# Mutating an antibody Fv against TusC

The target was the sulfurtransferase complex subunit TusC, from Oceanospirillales: MMSEQRILIIVRHPPIGSSWVREALEAALVGAALGQSISLLFMGEGVLALLPDQQTGPLGQKGTGAMIDVLPLYDIEQIHVDQESLERLGLRQEQLNCETRLASPVNLITQHDLVLNF

The starting antibody Fv was: VH: QVHLVQSGSELKKPGASVKVSCKASGYTYKVSVFKWVRQAPGQGLEWMGWIIRNSGKPAYAQGFTGRFVFSLDTSVDTAFLEISSLKTEDTGIYYCATPRYDSDSSSYPRSNAFGVWGRGTLVTVSS VL: QSVLTQPPSASGTPGQSVNISCSGSSSLIASSLIYWYQQLPGTAPKLLIYRNSRRPSGVPDRFSGSKSDTSASLAISGLRSEDEADYYCATFDVSTNSDLFGGGTKLTVL

Predicted starting complex, target first:
């Protein structure tokens, strides 16, 4: 068994109108289930995936809220959010539907072996 | 080091209720997931479900979706299992468990292990 | 639905080796990490093997785990009388977000 890779998954796209958020979360859950070290960073419109009243749609986020809720089962405890992105959207960290840590995207990127953008 | 301290044994009659507690202590960060496991006398381990601290949302295994309720008091890092309308077949040992989360990577399971177990709470239901 | 199957019993004599199998569907086993738990009589289970083959601190190296696409195995070499216990394999089924235990294997050391 090789040493685990440190993988950063950046979620930039909104939860409604595409499957990007679902695909990002699926990659996170599968990577963690196979023993990889997974960190999540929500930035840009991706931070909207962390709001409590997400709506479902044809390509939307049906089940994405449920996927976020189970991240601790996969040892994904540190959910990072970009402060600049929150401010641009007029959001506060306490409005989010889970515990998050404010993070600098540049600092997180330098701390990981592989970065996947969604 | 993480410890899960469970409440003491219970002797109940059919139809009564019981509430088992599981207090997490002895660490620098909060337990994110509590898992519950039943072991009937002479039987194997049965996963009952989990509850997640952040959302407060439980999930139950098939067979545990009725009379079994998980809850949390996050102010004291304590999970609860409540069983209502007790039946004699509810007799068994009820364990709580959690993935281990500490800074010692050599002893830290990086996935969905039952890394830390409580000692179990014996619930006896007899007429 | 998903099932992990173990033999109900196993036996060996002190100093011998024994293997305890854990089988399931290829879709479950191939995509999952396997864990092993030891339950000594009258005690809570304890983690013995995690992530298919790793040992927590304090578990002797005579306990080892391995996995193929359809099964996992716990090997115990140099059997001792204190190894007499129940052994459970387990996994987390990502398709249902559910934990799953095998039925357990009672090991007798003769």
């Amino acid at each position: 068994m090789m040493s685990e890779q440190r993988i950063l998954i950046i979620v930039r796209h909104p939860p409604i109108g595409s499957s990007w958020v679902r695909e990002a979360l699926e990659a996170a859950l599968v990577g963690a289930a196979l023993g990889q070290s997974i960190s999540l960073l929500f930035m840009g419109e991706g931070v909207l995936a962390l709001l409590p009243d997400q709506q479902t749609g044809p390509l939307g986020q049906k089940g994405t809220g449920a996927m976020i809720d189970v991240l601790p089962l996969y040892d994904i405890e540190q959910i990072h959010v970009d402060q600049e992105s929150l401010e641009r959207l007029g959001l506060r960290q306490e409005q989010l539907n889970c515990e998050t840590r404010l993070a600098s995207p540049v600092n997180l990127i330098t701390q990981h072996d592989l970065v996947l953008n969604f | 080091q993480v410890h899960l301290v469970q409440s003491g044994s219970e002797l109940k009659k059919p139809g009564a209720s019981v509430k088992v507690s599981c207090k997490a202590s002895g660490y620098t960060y909060k337990v994110s997931v509590f898992k519950w496991v039943r072991q009937a006398p002479g039987q194997g381990l049965e996963w009952m479900g989990w509850i997640i601290r952040n959302s407060g949302k439980p999930a139950y295994a098939q067979g545990f979706t009725g009379r079994f309720v998980f809850s949390l008091d996050t102010s004291v890092d304590t999970a609860f299992l409540e069983i209502s309308s007790l039946k004699t077949e509810d007799t068994g040992i009820y364990y709580c468990a959690t993935p281990r989360y500490d800074s010692d990577s050599s002893s830290y399971p990086r996935s969905n292990a039952f890394g830390v177990w409580g000692r179990g709470t014996l619930v006896t239901v007899s007429s | 639905q998903s099932v992990l199957t173990q033999p109900p019993s196993a036996s060996g004599t002190p100093g011998q080796s024994v293997n305890i199998s854990c089988s399931g569907s290829s879709s479950l086993i191939a995509s999952s990490l396997i864990y092993w738990y030891q339950q000594l009589p009258g005690t809570a289970p304890k983690l013995l093997i995690y992530r298919n083959s790793r040992r927590p601190s304090g578990v002797p190296d005579r306990f080892s785990g391995s996995k193929s696409d359809t099964s996992a195995s716990l090997a115990i070499s140099g059997l001792r009388s204190e190894d007499e216990a129940d052994y459970y394999c387990a996994t987390f089924d990502v398709s249902t977000n559910s934990d799953l235990f095998g039925g357990g294997t009672k090991l007798t050391v003769l």

The site centred on a helical stretch of the target bearing P72, L73 and Y74, flanked by acidic D69, D75 and E77. Heavy-chain V33, W50 and I52 and light-chain F92 and V94 rested on this stretch, while arginines reached the target's E4 and E99. Residues are numbered sequentially along each chain.

Every structure and binding outcome here was computed, and none was measured. Each variant was built on the best design so far, the reference, and compared with it.

## Light-chain V94->T

Put simply, V94->T was predicted to make the antibody stick more tightly. This CDR-L3 residue lay against the target's Y74 before and after, and heavy-chain Y29 gained a hydrogen bond and packing with the target's R101. Threonine keeps valine's shape while adding a hydroxyl, which may suit a partly exposed spot. The variant became the reference.

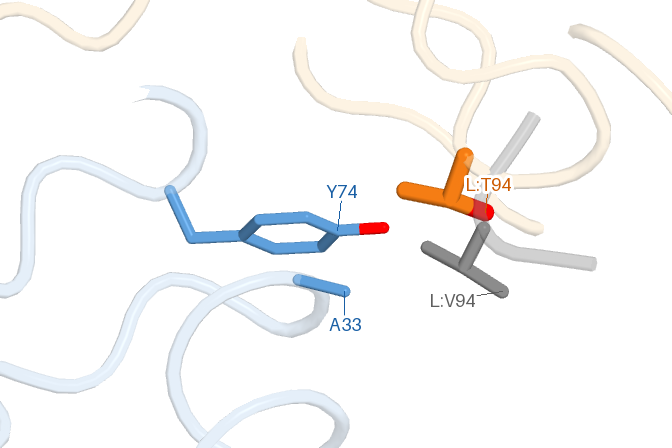
Light-chain V94->T beside the target's A33 and Y74, with the old side chain gray, the new one orange and target residues blue. Here and below, any dashes link polar atoms that lie close in one sampled model; the description keeps to bonds found in a majority of the models.

## Light-chain L33->R

With L33->R in CDR-L1, the antibody was expected to bind worse. Leucine had rested on the target's G35, whereas arginine hydrogen-bonded to the Q36 backbone and formed a salt bridge with D75. Those contacts may not have repaid the cost of confining a long, charged side chain. Leucine stayed.

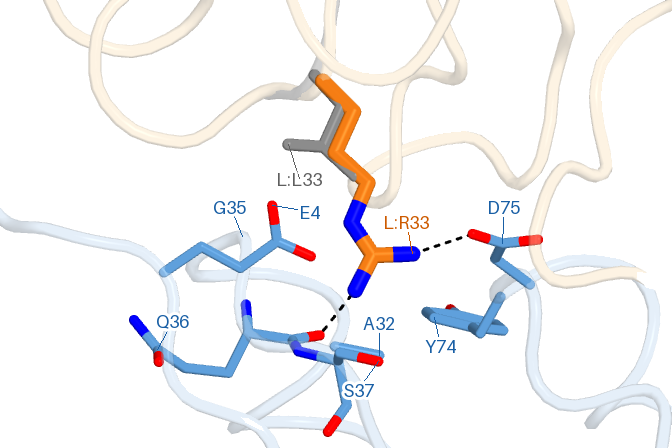
Light-chain L33->R near the target's G35, Q36 and D75, with the old binder laid onto the new pose.

## Light-chain N97->Q

What N97->Q did, basically, was leave predicted binding about where it was. The longer amide kept this CDR-L3 residue's hydrogen bond to the target's Y74 but gave up packing on L73, apparently at little cost. The reference was unchanged.

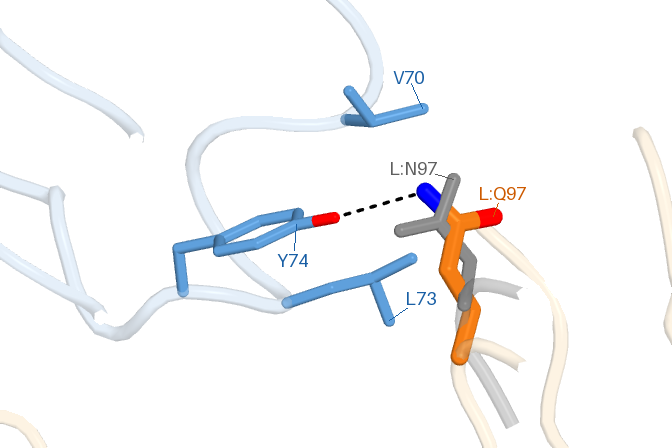
Light-chain N97->Q near the target's V70, L73 and Y74.

## Heavy-chain K30->Y

K30->Y loosened the antibody's modelled grip. The CDR-H1 lysine had only grazed the target's E99, and the tyrosine variant could not be placed reliably. Losing a positive charge near that glutamate may have mattered, as may the ring's bulk. Lysine was kept.

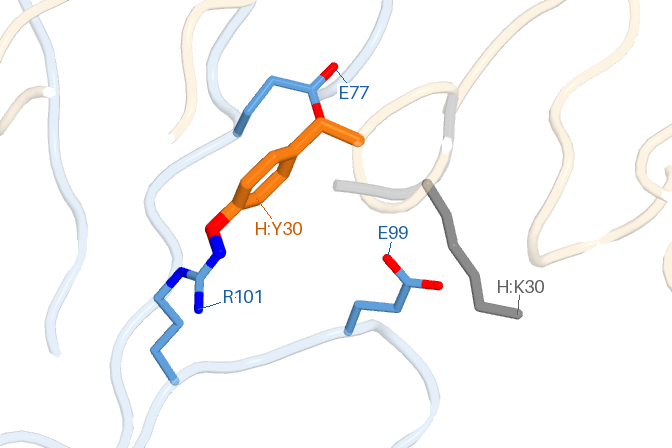
Heavy-chain K30->Y near the target's E77, E99 and R101.

## Light-chain T94->E

With T94->E in place, predicted binding was far worse. Threonine had sat against the target's Y74, but with glutamate no dependable pose emerged. A longer, negative side chain plausibly fitted poorly beside that ring on an already acidic surface. Threonine remained.

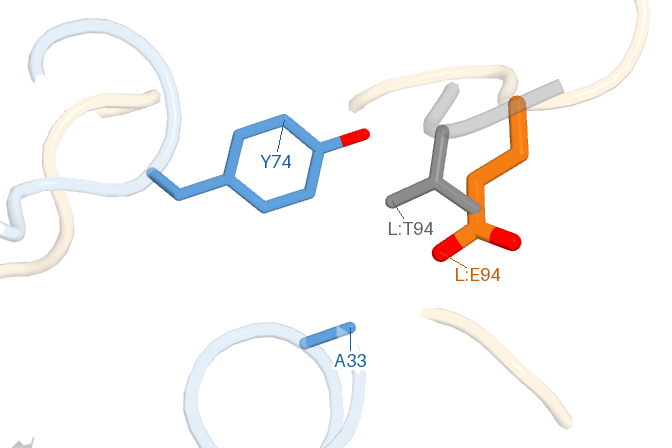
Light-chain T94->E near the target's A33 and Y74, with the variant laid onto the earlier design's pose.

## Heavy-chain W50->F

What W50->F did was reduce computed binding. Both rings packed against the target's L73 from CDR-H2, but the smaller phenylalanine probably covered that leucine less fully. Tryptophan was retained.

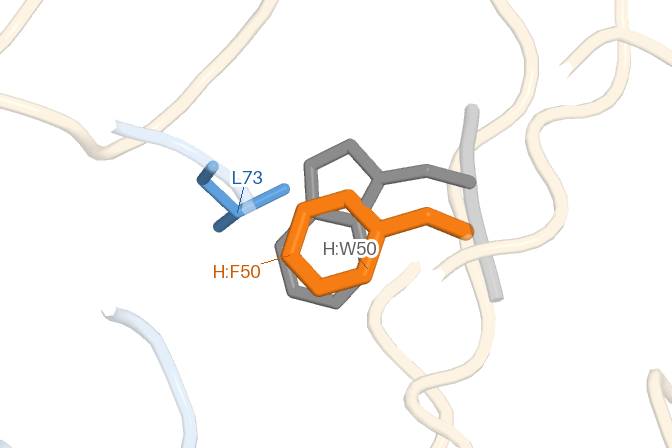
Heavy-chain W50->F against the target's L73.

## Heavy-chain S32->D

Simply put, S32->D made the antibody stick far less tightly in the prediction. The CDR-H1 serine had nestled against the target's P72 and hydrogen-bonded to E77; the aspartate variant had no trustworthy pose. Replacing a hydrogen-bond donor with a negative charge beside E77 likely turned attraction into repulsion. Serine stayed.

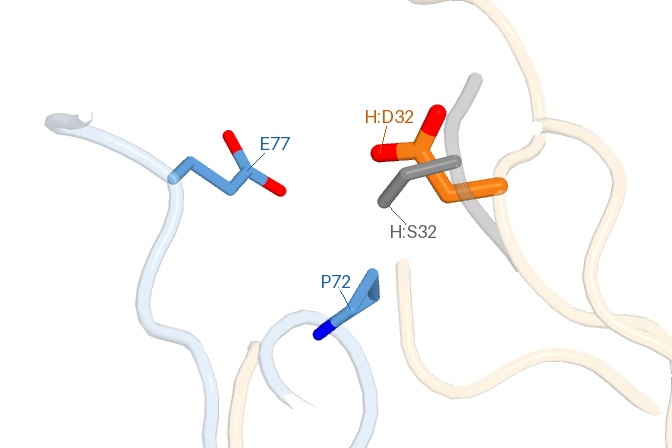
Heavy-chain S32->D beside the target's P72 and E77.

## Light-chain N97->L

Carrying N97->L, the antibody was expected to bind about the same. Leucine packed on the target's Y74, replacing asparagine's hydrogen bond there and its contact with L73. Light-chain F92 lost touch with Y74, while heavy-chain Y108 met the target's R6. The hydrogen bond thus seemed dispensable, and the reference stood.

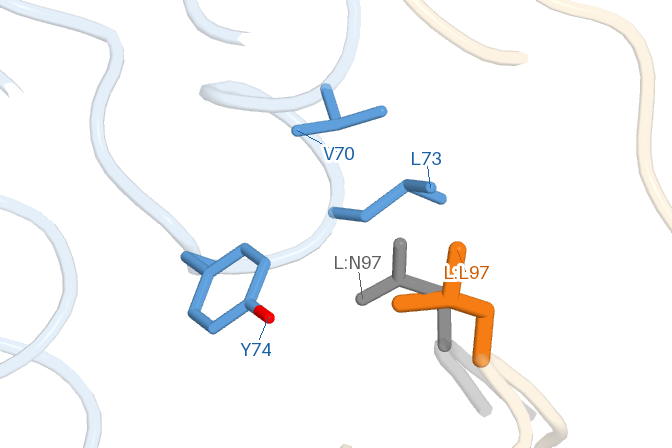
Light-chain N97->L near the target's V70, L73 and Y74.

## Heavy-chain N112->V + light-chain N97->Q + light-chain S98->R

What these mutations did together was boost predicted binding. Heavy-chain position 112, in CDR-H3, only brushed the target's D75 before and after. Light-chain Q97 again kept the Y74 hydrogen bond without the L73 packing, and neither serine nor arginine at light-chain 98 held a steady target contact.

N97->Q alone had been neutral, but the other mutations were never separated, and the contacts did not explain the gain. All three entered the reference.

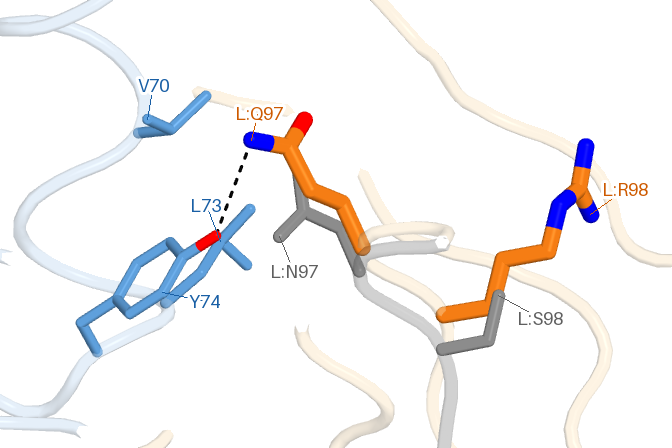
Light-chain N97->Q + S98->R, shown with the target's V70, L73 and Y74.

## Heavy-chain I52->L

I52->L tightened the antibody's modelled hold. Isoleucine in CDR-H2 had touched the target's D69 and V70; leucine touched D69 and L73. Nearby, heavy-chain S55 gained a hydrogen bond to D69, while heavy-chain N54 lost one to the backbone of the target's N97. Moving the side chain's branch outward may have improved its fit against the helix. Leucine was carried forward.

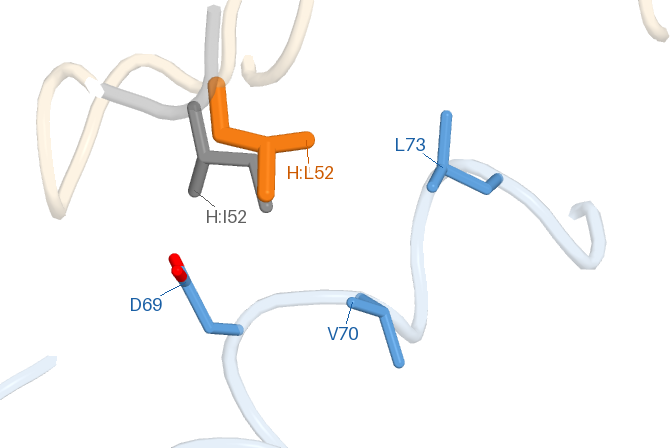
Heavy-chain I52->L against the target's D69, V70 and L73.

## Light-chain T94->F

With T94->F, the antibody was predicted to bind worse. Phenylalanine kept the packing on the target's Y74, reached A33 and added a backbone hydrogen bond to Y74. Heavy-chain N54 regained its hydrogen bond, but light-chain R51 lost its salt bridge to the target's D75. The ring may have shifted the interface unfavorably, so threonine stayed.

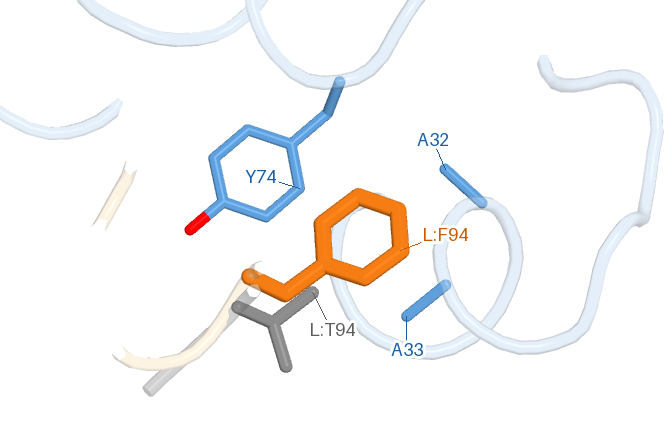
Light-chain T94->F beside the target's A32, A33 and Y74.

## Heavy-chain S103->Y

Basically, S103->Y raised computed binding. Neither residue at this CDR-H3 position made steady contact with the target. Elsewhere on the heavy chain, P99 and Y101 came to rest on the target's E77, R100 lost its salt bridge to E77, and S55 gained a backbone hydrogen bond to D69. The effect was presumably indirect, perhaps through loop shape. This variant became the reference.

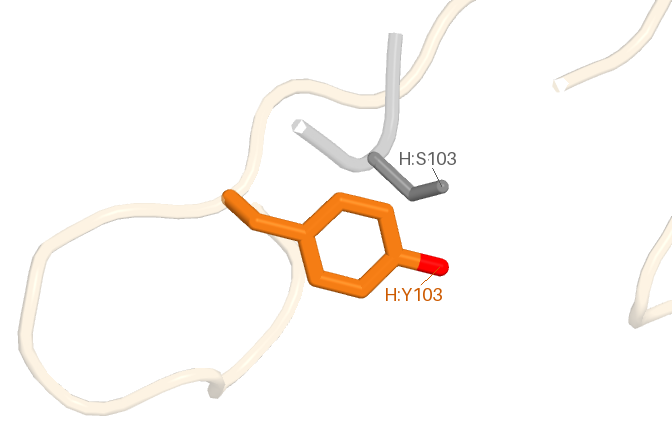
Heavy-chain S103->Y, with the old binder laid onto the new pose and no target residue close enough to draw.

## Heavy-chain S111->K

In plain terms, S111->K was expected to make the antibody stick less tightly. The CDR-H3 serine had lain against the target's E77, yet lysine found no lasting partner despite its opposite charge. Heavy-chain Y29 gained a hydrogen bond to the target's R101, but heavy-chain V33 lost P72 and S55 lost its bonds to D69. Lysine was perhaps too long for the space, and serine was kept.

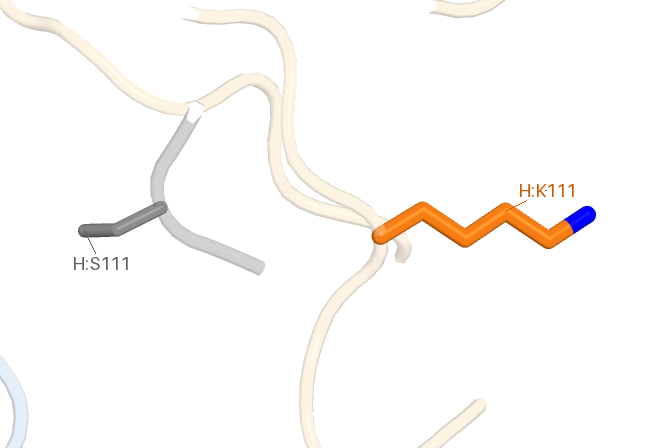
Heavy-chain S111->K, with the old binder laid onto the new pose and no target residue near enough to show.

## Heavy-chain P99->S

With P99->S in CDR-H3, predicted binding improved. Proline had only packed on the target's E77, whereas serine hydrogen-bonded to it, as heavy-chain S111 now did too. Satisfying that carboxylate with small donors plausibly outweighed the light chain's losses: L33 on the target's A33, the R51 salt bridge to E4 and R54 packing on E4. Serine was adopted.

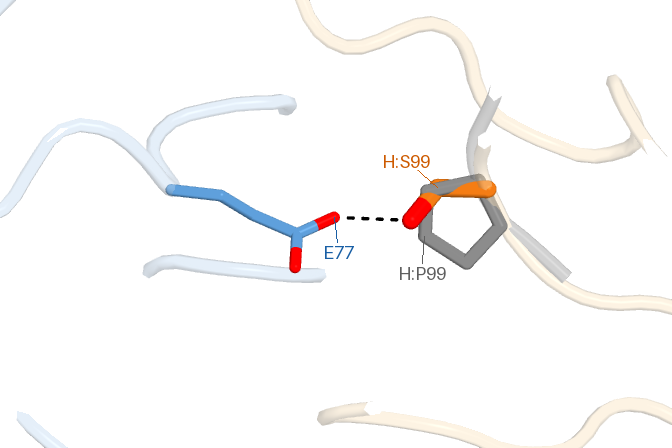
Heavy-chain P99->S beside the target's E77.

## The resulting design

The best design overall was: VH: QVHLVQSGSELKKPGASVKVSCKASGYTYKVSVFKWVRQAPGQGLEWMGWILRNSGKPAYAQGFTGRFVFSLDTSVDTAFLEISSLKTEDTGIYYCATSRYDYDSSSYPRSVAFGVWGRGTLVTVSS VL: QSVLTQPPSASGTPGQSVNISCSGSSSLIASSLIYWYQQLPGTAPKLLIYRNSRRPSGVPDRFSGSKSDTSASLAISGLRSEDEADYYCATFDTSTQRDLFGGGTKLTVL

It carried heavy-chain I52->L + P99->S + S103->Y + N112->V and light-chain V94->T + N97->Q + S98->R. It was predicted to bind far better than the start, with a confidently modelled interface.

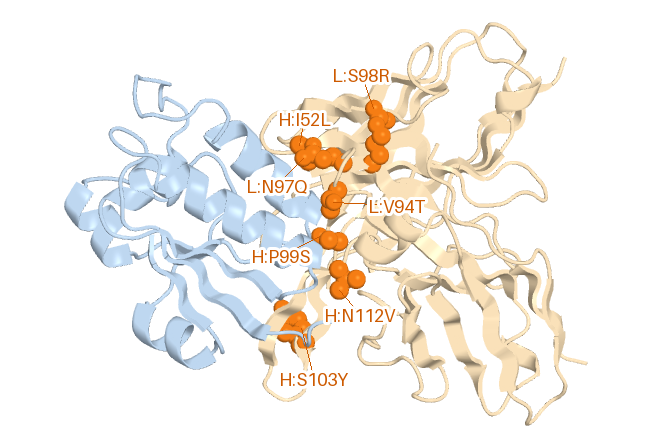
The final complex, with the target pale blue, the binder pale orange and the mutated side chains as orange spheres.

## What this target wanted

The predictions favored hydrophobic cover over the target's L73, with tryptophan at heavy-chain 50 and leucine at 52, joined by heavy-chain V33 and light-chain F92. Beside Y74, they favored a small, uncharged residue at light-chain 94, ideally threonine, while light-chain 97 accepted an amide or leucine.

Around the target's E77, they favored small hydrogen-bond donors: serines at heavy-chain 32, 99 and 111. Heavy-chain R110 and light-chain R51 and R54 supplied modelled salt bridges to E4 and D75, though these positions were never varied.

They disfavored acids at heavy-chain 32 and light-chain 94, and aromatic replacements at heavy-chain 30 and light-chain 94. Even on this acidic site, long positive side chains at light-chain 33 and heavy-chain 111 lowered predicted binding, suggesting that charge could not substitute for fit.